# Designing a nanobody against a Bdellovibrio Mrr domain protein

The target is a type IV restriction endonuclease Mrr domain-containing protein from Bdellovibrio, possibly a single domain of it.

Target sequence: MVVLPLWREGLFMVQFLLSTLLSVSAAQAKDIRPLFDALADSGARYEIVGTVCEQVAKLNLEQDYPAPDYYVVTGIYYGNKKHVIGELDVVVFKSSDNKAVLVGEVKCWTNLSSARSKAMDQRQRFKAALSNGGGLIMGCTSQQTGCSFSKKNFKAVEKFVSISQDGGEKRGFDMTLGYSLEEMMVLREQLMQCQQRGECERP

Starting nanobody, numbered sequentially along the chain: QVQLQESGGGLVQPGGSLRLSCAASGFTISGNALRWYRQAPGEEREFVAFISGKDGRTNYADSVKGRFTISRDNGKNTLYLQMNSLKPEDTAVYFCVATDENKRQSWGQGTQVTVSS

Backbone model:
Amino acid sequence: MVVLPLWREGLFMVQFLLSTLLSVSAAQAKDIRPLFDALADSGARYEIVGTVCEQVAKLNLEQDYPAPDYYVVTGIYYGNKKHVIGELDVVVFKSSDNKAVLVGEVKCWTNLSSARSKAMDQRQRFKAALSNGGGLIMGCTSQQTGCSFSKKNFKAVEKFVSISQDGGEKRGFDMTLGYSLEEMMVLREQLMQCQQRGECERP
Amino acid sequence: QVQLQESGGGLVQPGGSLRLSCAASGFTISGNALRWYRQAPGEEREFVAFISGKDGRTNYADSVKGRFTISRDNGKNTLYLQMNSLKPEDTAVYFCVATDENKRQSWGQGTQVTVSS
């Protein structure tokens, strides 16, 4: 949408978005429109800051672990009858037996060293929960078909990975999203606004 | 392979009506979000209408609200746009857009709508 000749409404909203996009373009910005198109109807809760990065991680993992042989789930909580202990940000399952092959923690934080420490803590906490003799209750943080998991699904995980925005490799992250923190925050804002306008699927 | 085929465009006088159809093949539209966009020569594509795959909620660009109605017929695997009270400024190529179960958007090739005396 050209700002000057095609103004529809909300001049301030168009100028805000254009200013943000121009800043990203001038500073080595990557084109995030394909990500927007892929995520426009995800129905994810983009008001939660980490959600956009988890969804981009899912898209990236789907390239490496494509349907129908694999499927990727975001947001699996685990705990006991008293409370939720933690959450898995992204998990890749093999479709033939529903066993997890990859568990990922996704962090898009300004401070990447702190983010890596948090990701490692989350990994250790989950591994401890798997090793505990007690029962483990698991479910999805969003409505998803087939969200019925137990320790049995996680007995043979091949990889535990930490995932961040670009730059995290220098701080010990295993994988990066291929986009900067700024690009992820612009994408998040676009998805949130699309949901608020009613032009995208909502949670 | 996913394909979308628009039809129903043409020349119409101001104040007239047209109904656009978009037949989908290679996937089912049930449960999927569907949209119409339009593009006039030399302009960027403009959002026209949305229908949710989850609950059927609709939304429209302000410029068409009250005049256009998006609907779907899952039995015919077809998306519709009913356009009433057409104005010269509605002249454009109209595209249907569907998101499949893998959340990938597919676009039709477009159908021309011309509103002119």

Every structure and effect described here is a computed prediction, and none comes from a binding measurement.

1. The first mutant is T99D, in CDR3 of the nanobody. T99 hydrogen-bonds to target D41 and rests against it. The calculation disfavors the mutation. D99 still touches D41, but the hydrogen bond is gone and two carboxylates now sit close together, so charge repulsion is the likely cause.

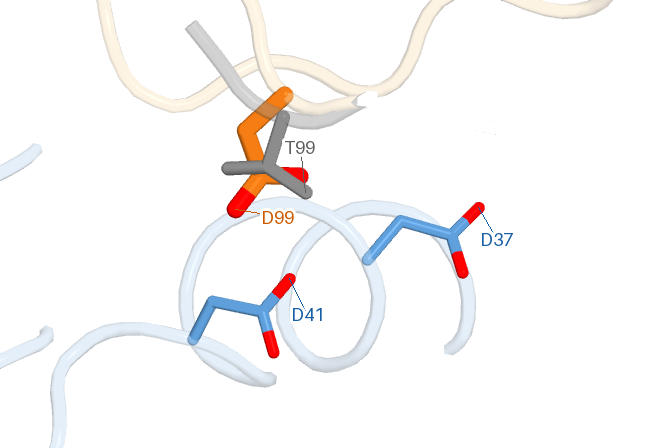
T99D with target D37 and D41, showing the old side chain in gray, the new one in orange and target residues in blue. Each close-up shows one of several predicted models, with close polar atoms joined by dashes; the text counts only contacts that most of the models share.

2. R35Y changes a CDR1 arginine that forms a salt bridge with target D41 and a hydrogen bond to the backbone of target E199. This mutant is strongly disfavored, and no reliable binding pose is predicted. A neutral, rigid tyrosine probably cannot replace a long, charged side chain that links two target loops.

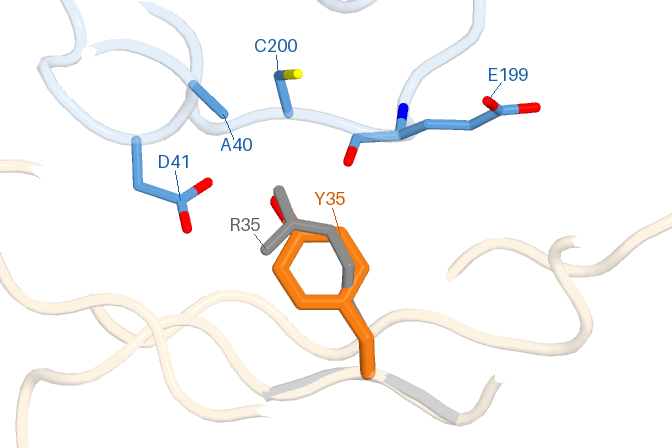
R35Y laid onto the earlier design's pose, with target A40, D41, E199 and C200.

3. T99H returns to the threonine that hydrogen-bonds to target D41. The calculation favors it, and it becomes the current lead. H99 keeps a bond to D41 and adds one to the backbone of target D37, while nanobody K103 comes to rest on target A38 and nanobody A33 loses touch with D41. The imidazole ring's longer reach and two nitrogens plausibly let it serve both partners.

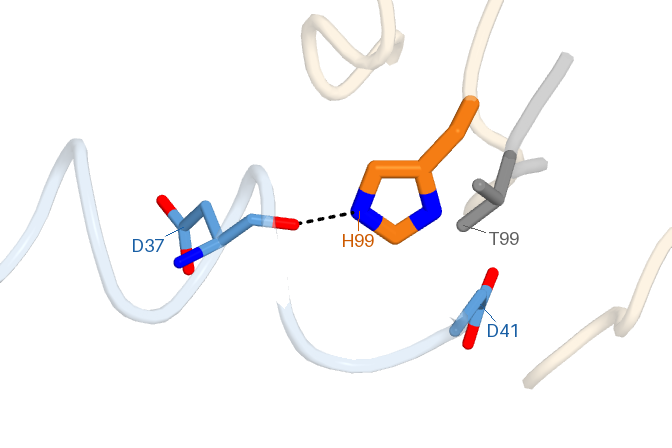
T99H with target D37 and D41.

4. A33K/R57K combines a CDR1 and a CDR2 mutation. A33 lies against target E201, while R57 hydrogen-bonds to the backbone of target G198 and C200 and touches the like-charged target R202. The pair is heavily disfavored, leaving no dependable model of the complex. Lysine may be too large for alanine's space, and it has fewer hydrogen-bond donors than arginine, but the two effects cannot be separated.

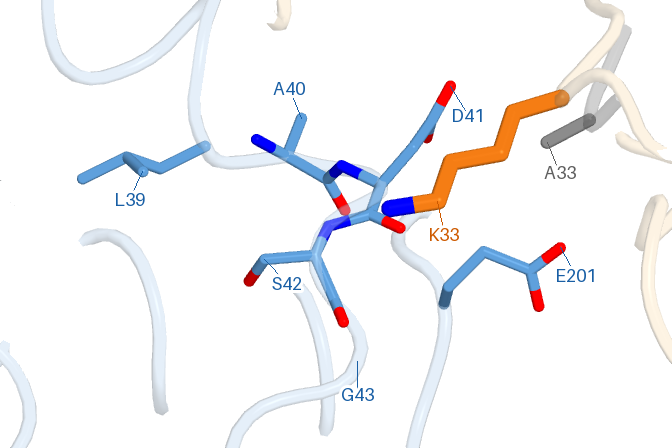
A33K laid onto the earlier design's pose, with target residues including D41, S42 and E201.

5. G53N/N59G alters CDR2 twice. The backbone of G53 bonds to target E201, and N59 bonds to the backbone of target R197 while lying on target G198. The calculation disfavors this mutant. N53 keeps the backbone bond, but G59 only grazes G198. Although nanobody R45 gains a salt bridge to target D37, R35 loses its bond to target E199 and K103 leaves target A38. Removing the side chain at 59 may loosen the hold on the loop, though N53 could also contribute.

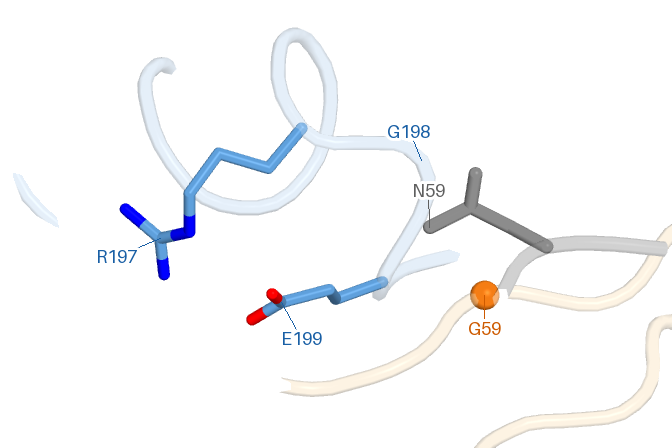
N59G with target R197, G198 and E199.

6. S52L replaces a CDR2 serine that hydrogen-bonds to target E201. The calculation strongly disfavors the change and cannot place the nanobody with confidence. Leucine has no hydroxyl to offer, and its bulk probably crowds the glutamate.

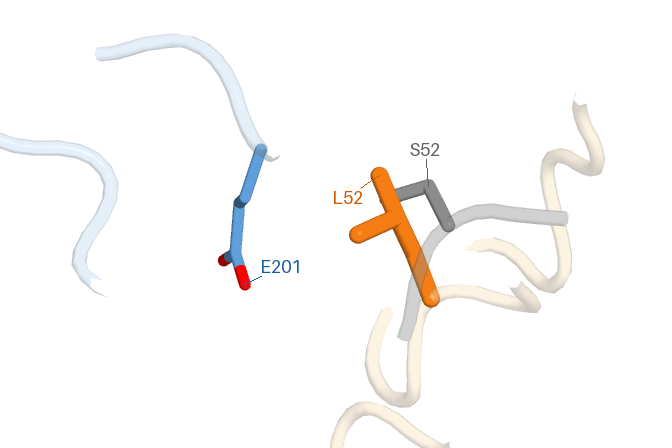
S52L with target E201.

7. In Q105R, the CDR3 glutamine being replaced rests on target D37 in a helix. This mutation is favored and joins H99 in the current lead. R105 preserves the packing and adds a salt bridge to D37. The gain likely comes from supplying an opposite charge where a neutral side chain already reaches the acid.

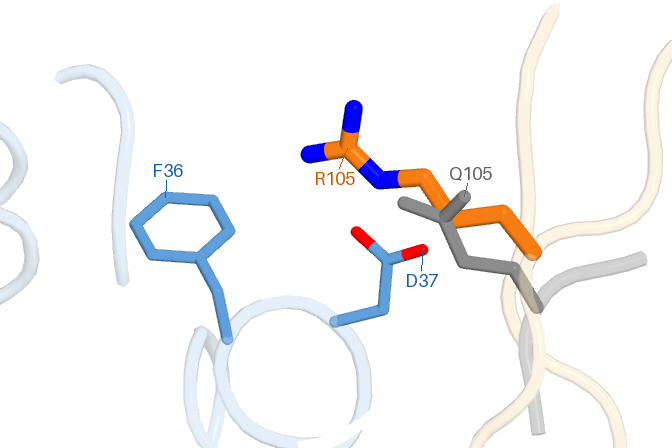
Q105R with target F36 and D37.

8. F50N/N59Q changes two CDR2 residues. F50 lies across target E199, C200 and E201, and N59 contacts target R197 and G198. The pair is strongly disfavored, with no trustworthy pose. Losing the broad aromatic surface is a plausible cause, but the longer amide at 59 may also fit poorly.

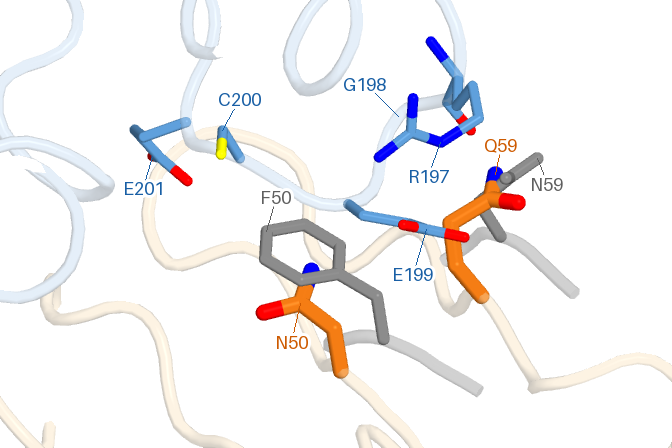
F50N/N59Q with target R197 through E201.

9. A33G/R35N shortens two CDR1 residues: the alanine against target E201, and the arginine that holds target D41 and E199. The calculation disfavors this mutant by a wide margin. G33 makes a backbone hydrogen bond to D41 and N35 still reaches the E199 backbone, but the salt bridge disappears. H99 also loses its bond to D41, and K103 loses its contact with target A38 and a salt bridge to target E62. As with R35Y, the missing positive charge may matter, although glycine could add unhelpful flexibility.

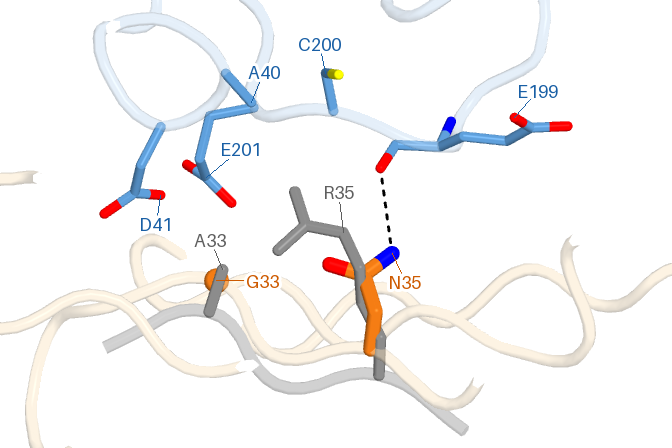
A33G/R35N with target residues including D41, E199 and E201.

10. N59T/E101Q replaces the asparagine that bonds to the backbone of target R197, along with a CDR3 glutamate that has no lasting target contact. The calculation favors the pair, and both mutations enter the current lead. T59 bonds to the backbone of target G198 and packs against it, Q101 still makes no steady contact, and K103 gains packing on target L59. Threonine may fit the loop better, or removing a negative charge may help near an acidic surface. Neither mutation is tested alone.

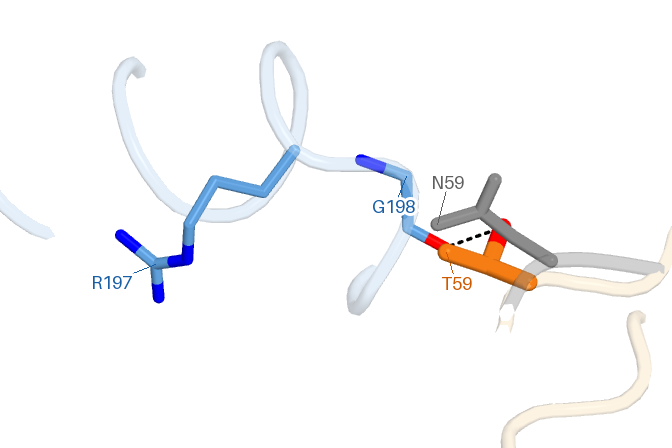
N59T with target R197 and G198.

11. R35N/K103P changes the arginine at target D41 and E199 together with a CDR3 lysine. K103 makes a backbone-to-backbone bond with target A38, packs on target A38 and L59, and pairs with target E62. This mutant is sharply disfavored. Both new residues merely brush the target, H99 loses both hydrogen bonds, and R105 trades its salt bridge to target D37 for a backbone bond. Two positive charges are gone and proline lacks a backbone NH, so either mutation could be responsible.

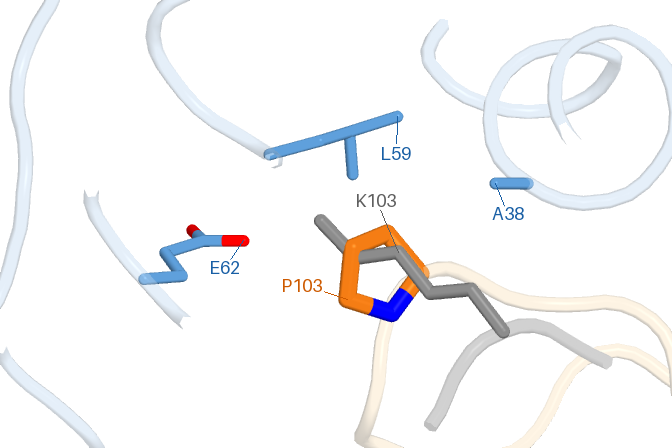
K103P with target A38, L59 and E62.

12. R57Y replaces an arginine that, in the current lead, sits near the positive charge of target R202. The calculation neither favors nor disfavors it, and the lead keeps R57. Y57 packs on R202, while K103 slips off target L59. Any relief of repulsion appears small or is offset by that loss.

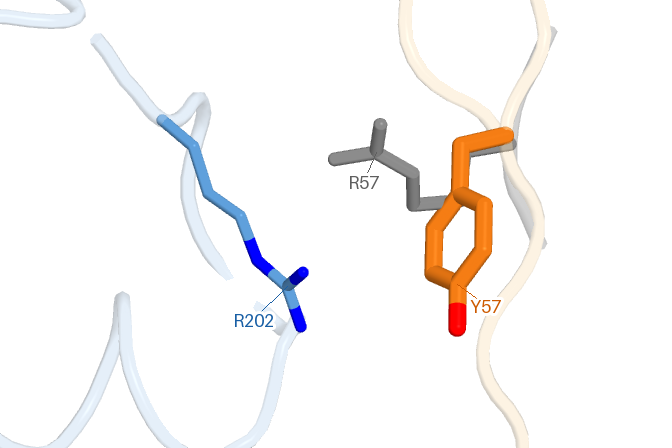
R57Y with target R202.

13. H99S removes the histidine that bonds to target D41 and the backbone of target D37. The mutation is disfavored. S99 retains only the D41 bond, and K103 loses its packing on target L59. Like the original threonine, serine seems too short to bridge both partners.

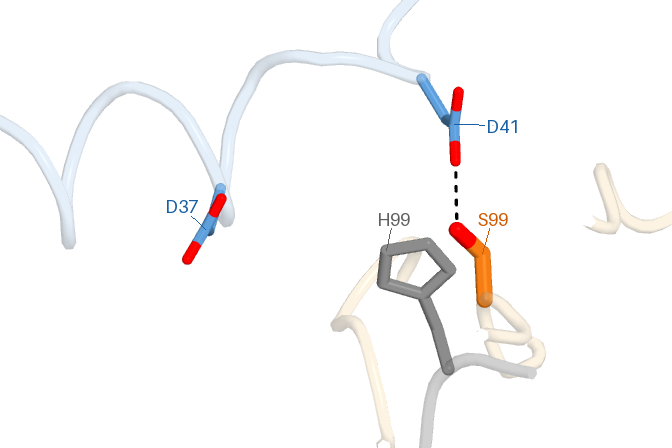
H99S with target D37 and D41.

14. G53K adds a side chain where the nanobody's backbone bonds to target E201. The calculation is essentially indifferent, so G53 stays. K53 keeps that bond, packs on E201 and bonds to the backbone of target D41, but nanobody K54 loses its own backbone bond to E201. The gains and the loss may roughly cancel.

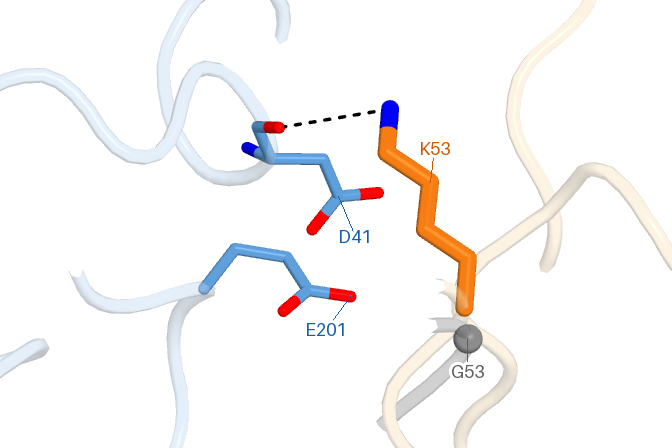
G53K with target D41 and E201.

15. F50I/G53L replaces the ring lying across target E199, C200 and E201, and the glycine bonded to E201. The calculation disfavors the combination. I50 reaches only E199, L53 keeps the backbone bond, and K54 stops packing on E201. Since position 53 tolerates lysine, reduced coverage at 50 is the likelier explanation, though leucine's effect is not isolated.

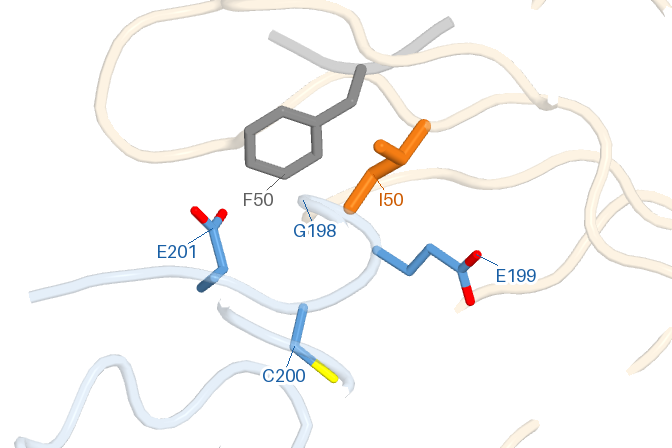
F50I with target G198 through E201.

The best design overall is N59T/H99/E101Q/Q105R, with H99 arising from T99H. It is strongly favored over the starting nanobody, and its interface is predicted with confidence.

Final sequence: QVQLQESGGGLVQPGGSLRLSCAASGFTISGNALRWYRQAPGEEREFVAFISGKDGRTTYADSVKGRFTISRDNGKNTLYLQMNSLKPEDTAVYFCVAHDQNKRRSWGQGTQVTVSS

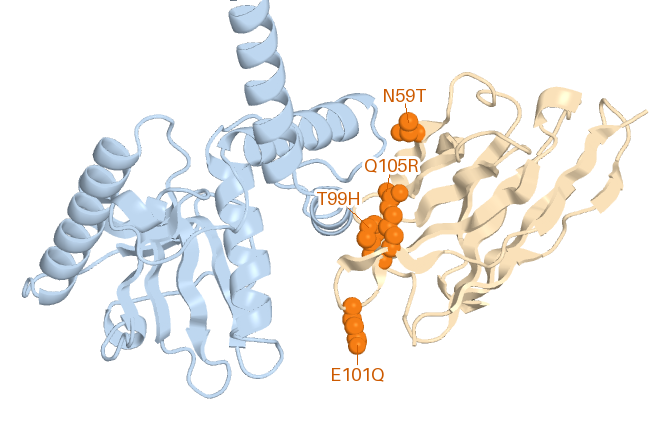
The final complex, with the target in pale blue, the nanobody in pale orange and side chains that differ from the start as orange spheres.

The predictions favor a binder that meets this target's acidic residues with positive charges and hydrogen-bond donors. Nanobody R35 pairs with target D41, R105 with target D37 and K103 with target E62. Position 99 does best with histidine, which bridges D41 and the D37 backbone.

Along the target's R197 to R202 segment, the predictions favor a broad aromatic ring at nanobody position 50, a small hydroxyl at 52 and a compact polar residue at 59. Support for positions 50, 59 and 103, for alanine at 33 and for glutamine at 101 comes only from double mutants. Positions 53 and 57 accept lysine and tyrosine, respectively, without predicted gain.

The changes to avoid are an acid beside target D41, a bulky hydrophobic residue at 52, and replacement of R35, since every mutant lacking that arginine is strongly disfavored.